The target was the ribosome assembly RNA-binding protein YhbY: MSSLSPKEKRRLADSVQQEAPHVHVGKRGLCSEVLDEIDRQLEAREVIKVRILKSALQVENCDRKTLAKKLAEAVGAEILDIRGLTAVLYRKRRLYKR

The starting nanobody, numbered sequentially along its chain, was: QVQLVESGGGLVQAGGSLRLSCAASGSGSPIYSLGWYRQAPGKQRELVAAIYYRDRAEYADSVKGRFTLSRDNAKNTVYLQMNSLKPEDTAVYYCNVLDNSDYWGQGTQVTVSS

In silico complex, binder last:
């Protein structure tokens, strides 16, 4: 489900480019604690920056794009951008009124 | 490594109900998200409902309010409760992981007669 134009996706990804990562994924890899934090941050911000440490790639035995996809799929988020070891995820709050 | 088996389909009158089951077995790795898809003859397979981490669910507009997802983690099974069924819900229903998997099970046939 994509409700965003390509231009809007780029603007959202750029809006967090200068921010520190909101979530780090490290040696615990894809686990419930990480998914809980990603879910919480998406509900708070809708657009988040996730830093994938090399230790996460080693534990999960996959590349950065594959891990970002698994994380996004698990929580129902959309990937807006992947640069290096950083992924930008988006999920619109269903209960949030603008 | 994970095997998904659909069941619970059948023939039902319009207005009736069915509950579909998607039982997972295999590697033992947790399945955080699953989708129910359907395919009617001559049409493309479409996502009908999806369940995510912590049981967050989304539904296609055509089934919203009539279909409900639930999960029993102890049985490693996801259920699709289908109420107020209509002839246009007639299709083969499949469950699958939400990434673009090329592998589909046999599915379970749902036929809604008027």
């Amino acid at each position: 489900m994509s409700s965003l134009s390509p231009k809007e996706k780029r603007r959202l990804a750029d809006s967090v480019q200068q921010e520190a990562p909101h979530v780090h994924v490290g040696k615990r890899g894809l686990c419930s604690e990480v998914l809980d934090e990603i879910d919480r941050q998406l509900e708070a911000r809708e657009v988040i920056k996730v830093r994938i440490l090399k230790s996460a790639l080693q534990v999960e035995n996959c590349d950065r794009k594959t891990l970002a996809k698994k994380l996004a799929e698990a929580v129902g988020a959309e990937i807006l951008d992947i640069r290096g070891l950083t992924a930008v995820l988006y999920r619109k709050r269903r209960l949030y009124k603008r | 490594q994970v095997q998904l088996v659909e069941s619970g389909g059948g023939l039902v009158q319009a207005g009736g109900s069915l509950r579909l089951s998607c039982a997972a077995s295999g590697s033992g790795s947790p399945i955080y998200s699953l989708g129910w898809y359907r395919q009617a003859p001559g049409k493309q397979r479409e996502l009908v409902a999806a369940i995510y981490y912590r049981d967050r669910a989304e539904y296609a507009d055509s089934v919203k309010g009539r279909f409900t997802l639930s999960r029993d983690n102890a049985k490693n099974t996801v259920y699709l409760q289908m109420n107020s069924l209509k002839p246009e819900d007639t299709a083969v229903y499949y469950c699958n992981v939400l990434d673009n998997s090329d592998y589909w099970g046999q599915g379970t046939q749902v036929t809604v007669s008027s």

All structures were computed, as was every verdict on whether a mutation helped or hurt binding; nothing was measured.

## Candidate 1

With Y53F, A57I and N100G, the first candidate scored below the starting design. In CDR2, Tyr53 had lain against the target's helical Ser32, Leu35 and Asp36, hydrogen bonding to Asp36 and the Ser32 backbone. Phenylalanine kept the packing but lacked the hydroxyl for those bonds. Binder Ile57 found no lasting partner, Gly100 only grazed the target, and binder Tyr32 lost target Leu30. The start remained the working design.

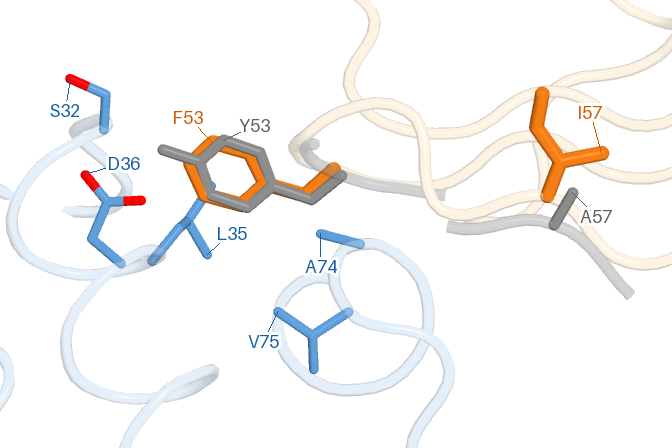
Y53F and A57I near target Ser32, Leu35, Asp36 and Ala74, with old side chains gray, new ones orange and target residues blue. Only one of the repeated predictions is pictured each time, with dashes for its possible hydrogen bonds; the text counts only contacts that most of the models share.

## Candidate 2

Y32V, R56M and L98V together scored far below the working design. They removed the CDR1 ring lying against target Leu30, Leu35 and Ala74, replaced the CDR2 arginine bonded to the target's Val75 backbone, and shortened the CDR3 leucine resting on target Glu73. No reliable binding arrangement emerged, so the losses could not be weighed separately.

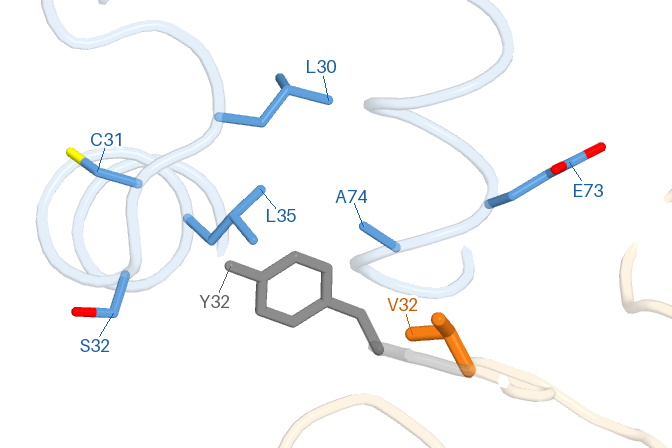
Y32V beside target Leu30, Leu35 and Ala74.

## Candidate 3

The combination Y53F, D99L and N100G scored above the working design and replaced it. In CDR3, Asp99 had placed a negative charge near target Glu73. Leucine removed that charge, kept the backbone hydrogen bond, and packed along target Lys69, Lys70 and Glu73. Binder Phe53 added contact with target Val75, while Gly100 had no steady partner. Candidate 1 shared Y53F and N100G, so relief of repulsion by D99L was a plausible explanation, although the absence of A57I could also have mattered.

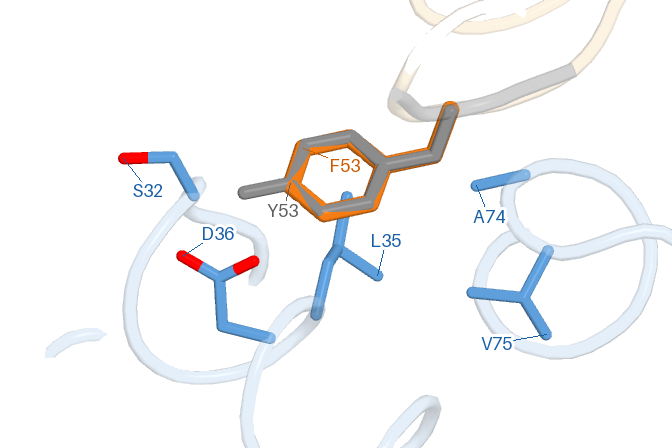
Y53F among target Ser32, Leu35, Asp36, Ala74 and Val75.

## Candidate 4

Y52F, A57I and S101G gave a candidate that scored below the working design. CDR2's Phe52 covered target Ala74, Val75 and Gly76 just as tyrosine had. The backbone of binder Ile57 gained a hydrogen bond to target Arg94, and position 101 in CDR3 still had no lasting contact. These contacts did not explain the decline.

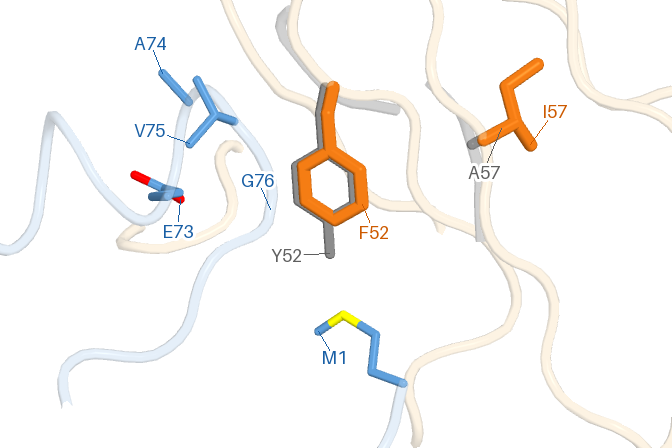
Y52F and A57I with target Met1, Ala74, Val75 and Gly76.

## Candidate 5

Carrying F53V, G100Y and D102G, this candidate scored far below the working design. Binder Val53 kept its backbone bond to target Ala74 and touched Asp39, but no longer covered Ser32 and Asp36. Binder Arg54 lost its salt bridge to target Asp36, and Leu99 its backbone bond to target Glu73. Neither new CDR3 residue made steady contact. Valine may have been too small to replace a ring against the helix.

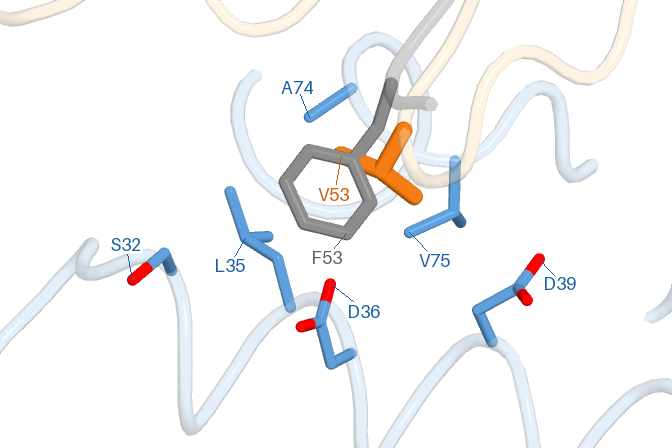
F53V near target Ser32, Leu35, Asp36 and Asp39.

## Candidate 6

Y32F, R54W and R56K scored far below the working design, and the complex could not be modelled with confidence. Binder Arg54 had formed a salt bridge with target Asp36, and Arg56 with target Glu43. Tryptophan could not supply the first, while lysine kept the charge for the second with less reach. Losing these pairings was a possible cause, though the missing hydroxyl at binder position 32 could not be excluded.

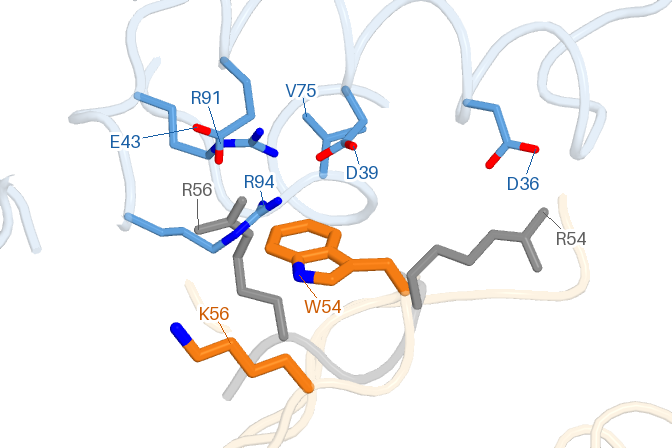
R56K and R54W with target Asp36, Glu43, Arg91 and Arg94.

## Candidate 7

The candidate bearing Y52H, L98F and L99I scored far below the working design. Histidine offered a smaller, more polar ring where binder Tyr52 had covered target Ala74 through Gly76. The other mutations reshaped the CDR3 leucines that lay against target Glu73. With no dependable placement predicted, the responsible change remained unknown.

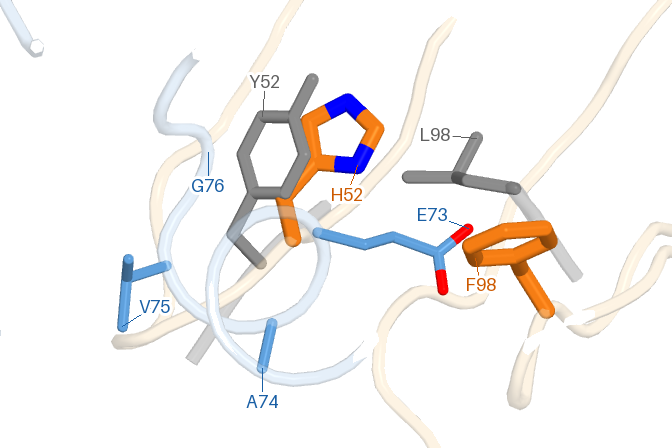
Y52H and L98F, laid onto the earlier design's pose, beside target Glu73 through Gly76.

## Candidate 8

Y52N, F53Y and E58Q, all in CDR2, also scored far below the working design, leaving the binding geometry uncertain. Binder Glu58 had only brushed target Met1, and Tyr53 had been accommodated in the starting design. That cast suspicion on Asn52, a small polar side chain replacing a ring on a largely nonpolar patch, although it was never tested alone.

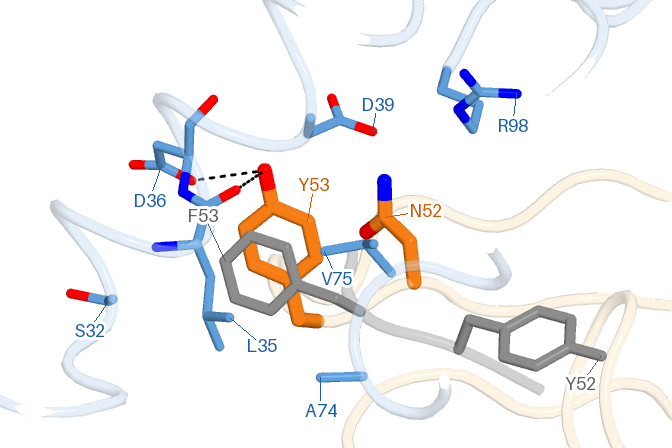
F53Y and Y52N near target Leu35, Asp36, Ala74 and Val75.

## Candidate 9

With L34M, Y52F and S101G, the candidate scored above the working design and took its place. Binder Phe52 packed on target Val75 and Gly76, and Gly101 lightly touched Lys69 and Glu73. The backbone bond to target Glu73 moved from binder Leu99, which also lost its packing there, to Gly100. Binder Glu58 gained a bond to the target's Met1 backbone.

Met34 in CDR1 made no steady target contact. Because candidate 4 shared the other two mutations, the difference lay in adding L34M, omitting A57I, or both. Any benefit from methionine was presumably indirect, perhaps through loop support.

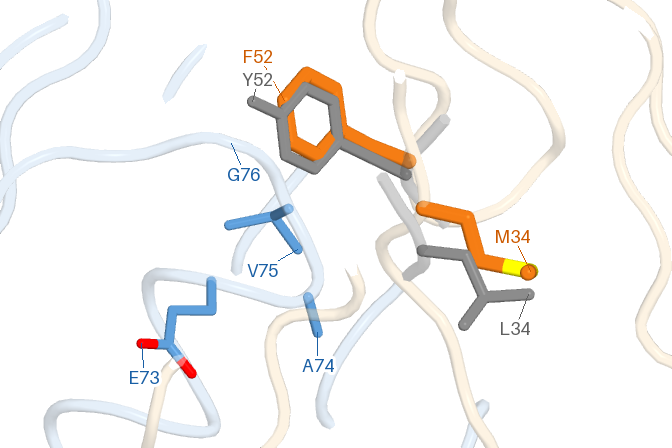
Y52F and L34M with target Glu73, Ala74, Val75 and Gly76.

## Candidate 10

S33A, F53Y and R54K scored below the working design. Binder Tyr53 restored the hydrogen bonds to target Asp36 and the Ser32 backbone, and Lys54 preserved the Asp36 salt bridge. Ala33 in CDR1, like serine before it, made only glancing contact. The contacts offered no clear reason for the drop, and extra hydrogen bonds were evidently no guarantee of improvement.

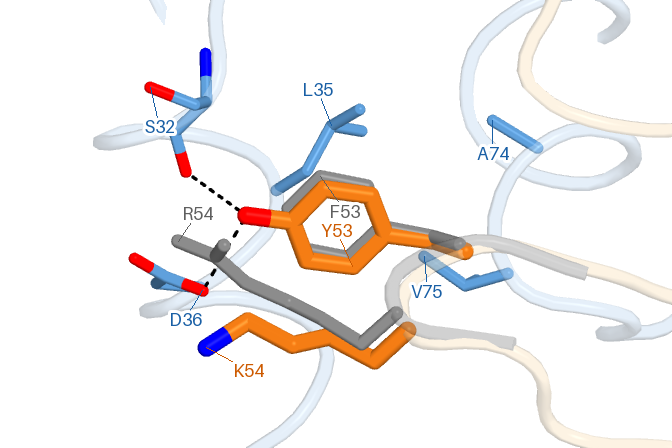
F53Y and R54K beside target Ser32, Leu35 and Asp36.

## Candidate 11

Reverting to the starting residues through F53Y, L99D and G100N scored below the working design. Binder Tyr53 regained its hydrogen bonds, but Asp99 again put negative charge beside target Glu73. Asn100 lacked glycine's backbone bond to that glutamate, and binder Leu98 stopped packing against it. This supported candidate 3's mutations as a set and was consistent with Glu73 disfavoring an acidic neighbor.

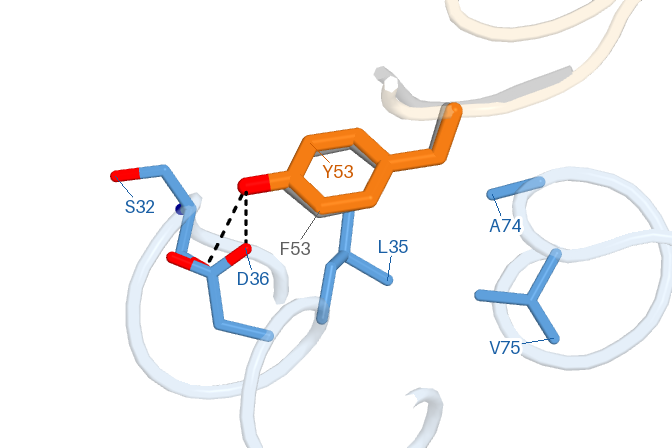
F53Y with target Ser32, Leu35, Asp36, Ala74 and Val75.

## Candidate 12

The set G28T, F53V and A57I scored far below the working design and yielded no trustworthy model of the complex. Gly28 in CDR1 had made no steady contact, and binder Ala57 had only skimmed target Arg94. The clearest loss was the Phe53 ring on the target's Leu35 helix, echoing candidate 5, though accompanying mutations clouded both results.

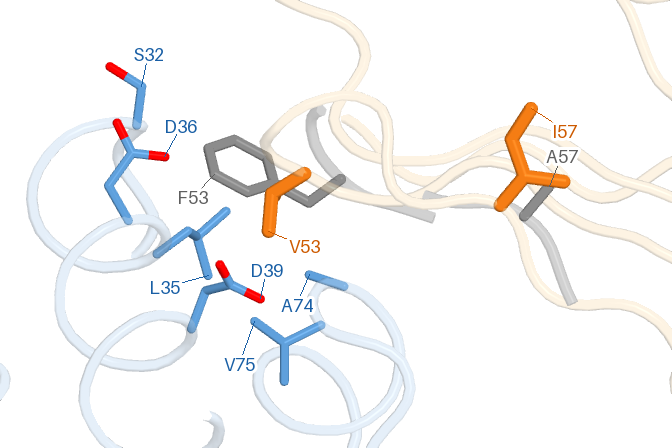
F53V and A57I near target Ser32, Leu35, Asp36 and Ala74.

## Candidate 13

R56Y, E58M and L98N scored far below the working design. Tyrosine removed the binder's positive charge near target Arg91, packed against Arg91 and Arg94, and bonded to the Lys92 backbone. Binder Met58 traded a hydrogen bond for packing on target Met1 and Gly76. However, the nanobody shifted, Asn98 hardly reached target Glu73, and Gly100 lost its bond there. The loosened CDR3 contact may have outweighed the new CDR2 packing.

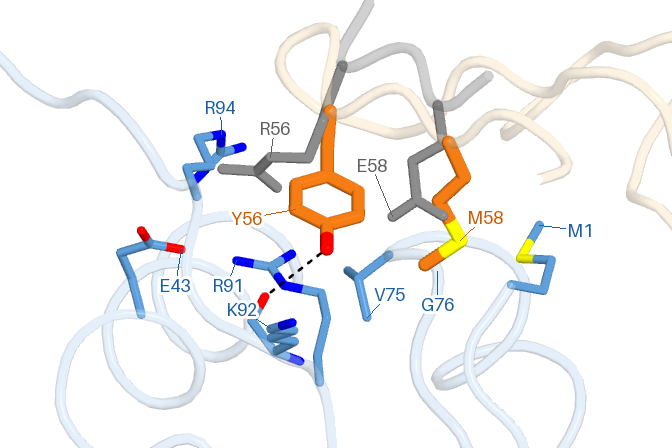
R56Y and E58M with target Met1, Gly76, Arg91, Lys92 and Arg94.

## Candidate 14

With F52W, F53W and L98V, the candidate scored far below the working design. Binder Trp52 gained a hydrogen bond to the target's Glu73 backbone, Trp53 gained one to Asp36, and both extended their packing. Val98 still rested on target Glu73, while binder Glu58 lost its bond to Met1. The contacts left so large a decline unexplained; neighboring tryptophans may have been hard to accommodate.

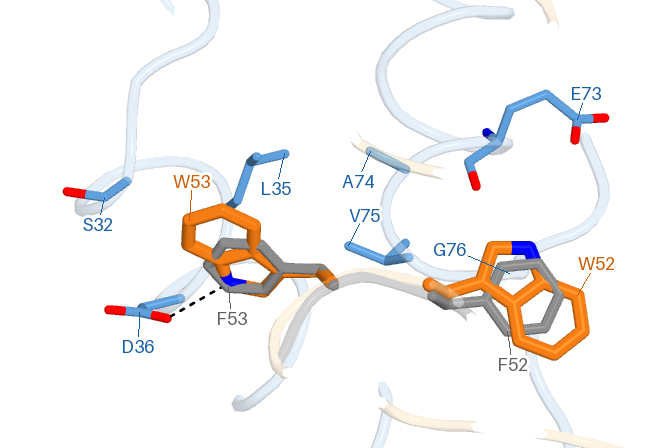
F53W and F52W against target Leu35, Asp36 and Glu73 through Gly76.

## Candidate 15

S33P, L99Y and G100N scored far below the working design, with no convincing docked arrangement. All altered binder residues had been near target Glu73: Ser33 and Leu99 touched it lightly, and Gly100 bonded to it through the backbone. Proline and the loss of glycine could have restricted the loops, while tyrosine added bulk, but these remained conjectures.

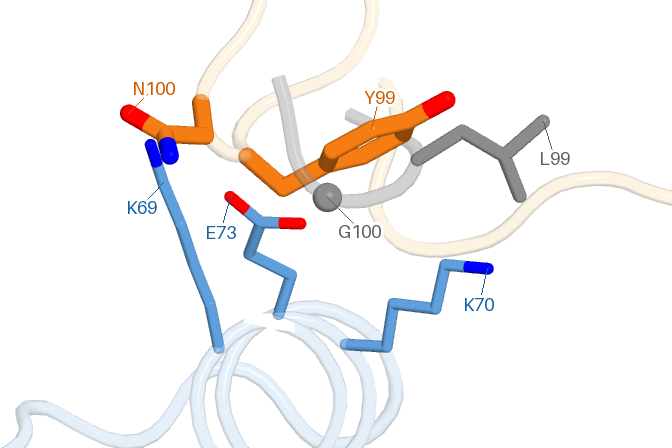
L99Y and G100N, laid onto the earlier design's pose, near target Lys69, Lys70 and Glu73.

## Candidate 16

The mutations S33N, F52I and E58P scored far below the working design. Isoleucine removed the binder's flat ring from target Val75 and Gly76, proline replaced the residue bonded to target Met1, and asparagine enlarged a side chain near target Glu73. The predicted placement was too uncertain to show which mattered.

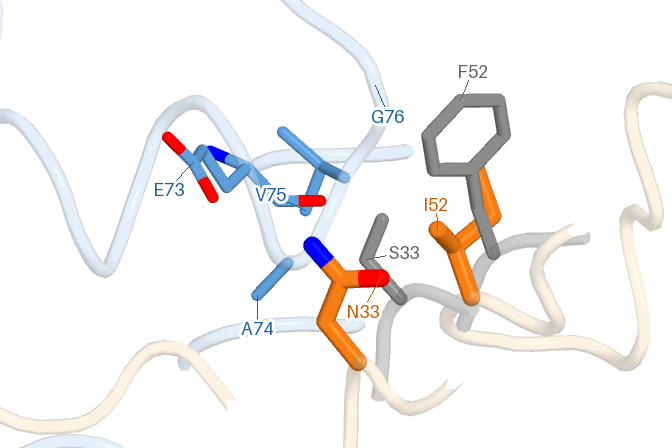
F52I and S33N beside target Glu73, Ala74, Val75 and Gly76.

## Candidate 17

A57I, E58N and D102G scored above the working design and were carried forward. Binder Asn58 hydrogen bonded to target Arg94 in place of glutamate's bond to Met1. The Ile57 backbone also bonded to that arginine, and Arg56 packed against it. In CDR3, Gly102 had no steady contact, but neighboring Gly101 gained a backbone bond to target Glu73.

Closer engagement of the Arg94 loop was a plausible source of the gain. A57I and D102G had each appeared in lower-scoring candidates, so the credit belonged to the combination.

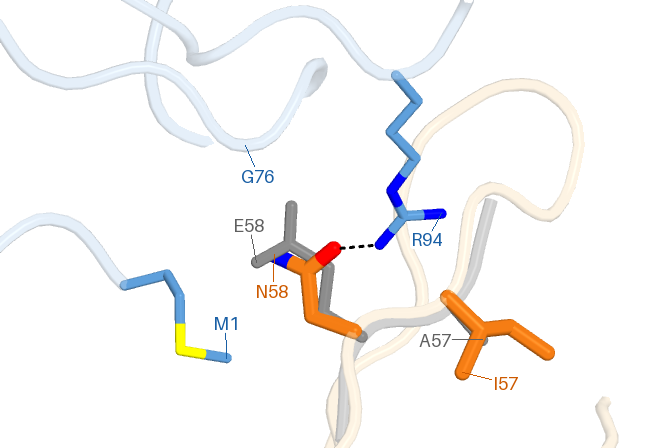
E58N and A57I with target Met1, Gly76 and Arg94.

## Candidate 18

F53I, N58K and G100D scored far below the working design. Binder Ile53 held target Leu35 but gave up Ser32 and Asp36, much as valine had. Lys58 lost the bond to target Arg94, a poor partner for another positive charge, and the Ile57 bond went too. Binder Asp100 lacked glycine's bond to target Glu73, and Leu98 lost its packing there. Contacts had thinned across the interface.

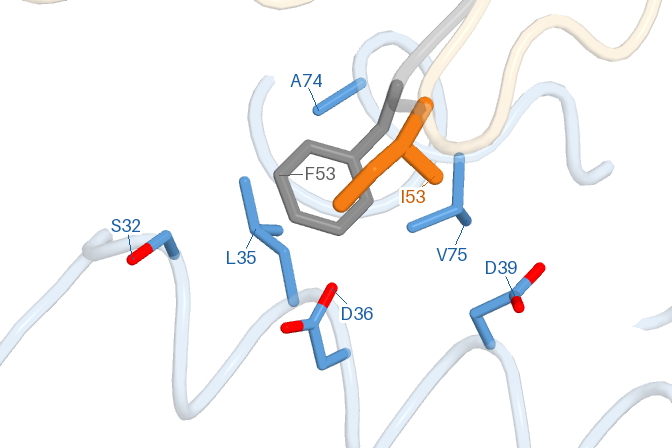
F53I near target Ser32, Leu35, Asp36 and Val75.

## Candidate 19

Combining R54N, R56T and G100D scored far below the working design and gave no credible model of the complex. The short, neutral CDR2 replacements could not form the arginines' salt bridges to target Asp36 and Glu43. Binder Asp100 added an acid where glycine had bonded to target Glu73. Each change plausibly worsened the match to these acidic residues.

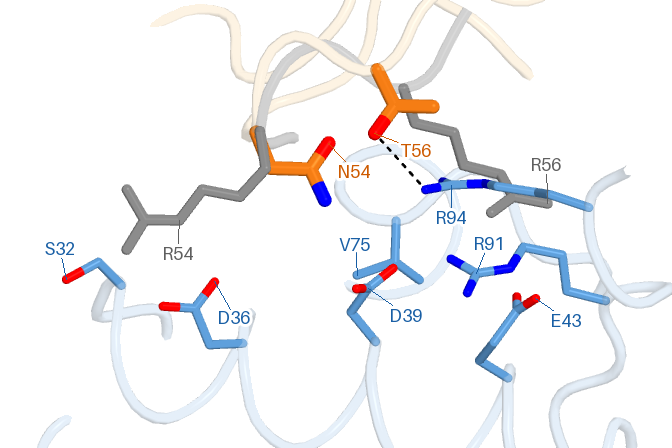
R56T and R54N with target Asp36, Glu43, Arg91 and Arg94.

## The final design and the target's preferences

Candidate 17 was the best overall, scoring far above the start with a confidently predicted interface. It carried L34M, Y52F, Y53F, A57I, E58N, D99L, N100G, S101G and D102G.

Its sequence was: QVQLVESGGGLVQAGGSLRLSCAASGSGSPIYSMGWYRQAPGKQRELVAAIFFRDRINYADSVKGRFTLSRDNAKNTVYLQMNSLKPEDTAVYYCNVLLGGGYWGQGTQVTVSS

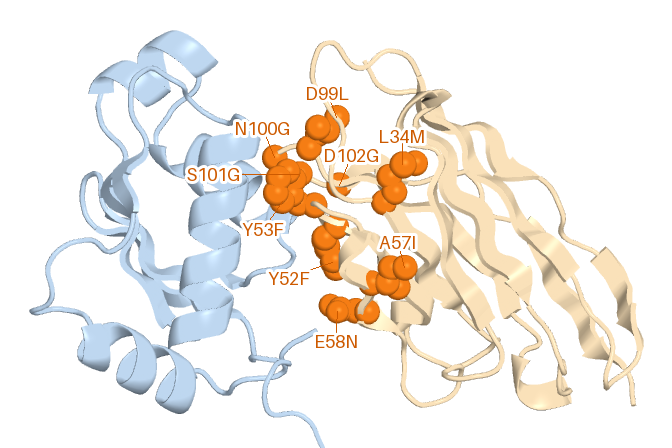
The final complex, with the target pale blue, the binder pale orange and side chains that differ from the start as orange spheres.

Since mutations always came in groups, preferences at single positions remained inferences. The predictions favored an aromatic center: binder Tyr32 on target Leu30, Leu35 and Ala74, Phe52 on Ala74 through Gly76, and Phe53 on Ser32, Leu35 and Asp36, with its backbone bonded to Ala74. Tyrosine was workable at 52 and 53, whereas candidates with tryptophan or nonaromatic residues there scored far lower.

Around that center, the predictions favored binder Arg54 and Arg56 opposite target Asp36 and Glu43. Every candidate replacing Arg56 scored far lower, despite its proximity to the target's own arginines. Target Arg94 was best served by the binder's Ile57 backbone and a neutral, polar Asn58.

At target Glu73, the predictions favored binder Leu98 for packing, an uncharged Leu99, and glycines at 100 and 101 offering backbone hydrogen bonds. They argued against acids at 99 or 100, lysine at 58, and enlarging side chains merely to add contacts.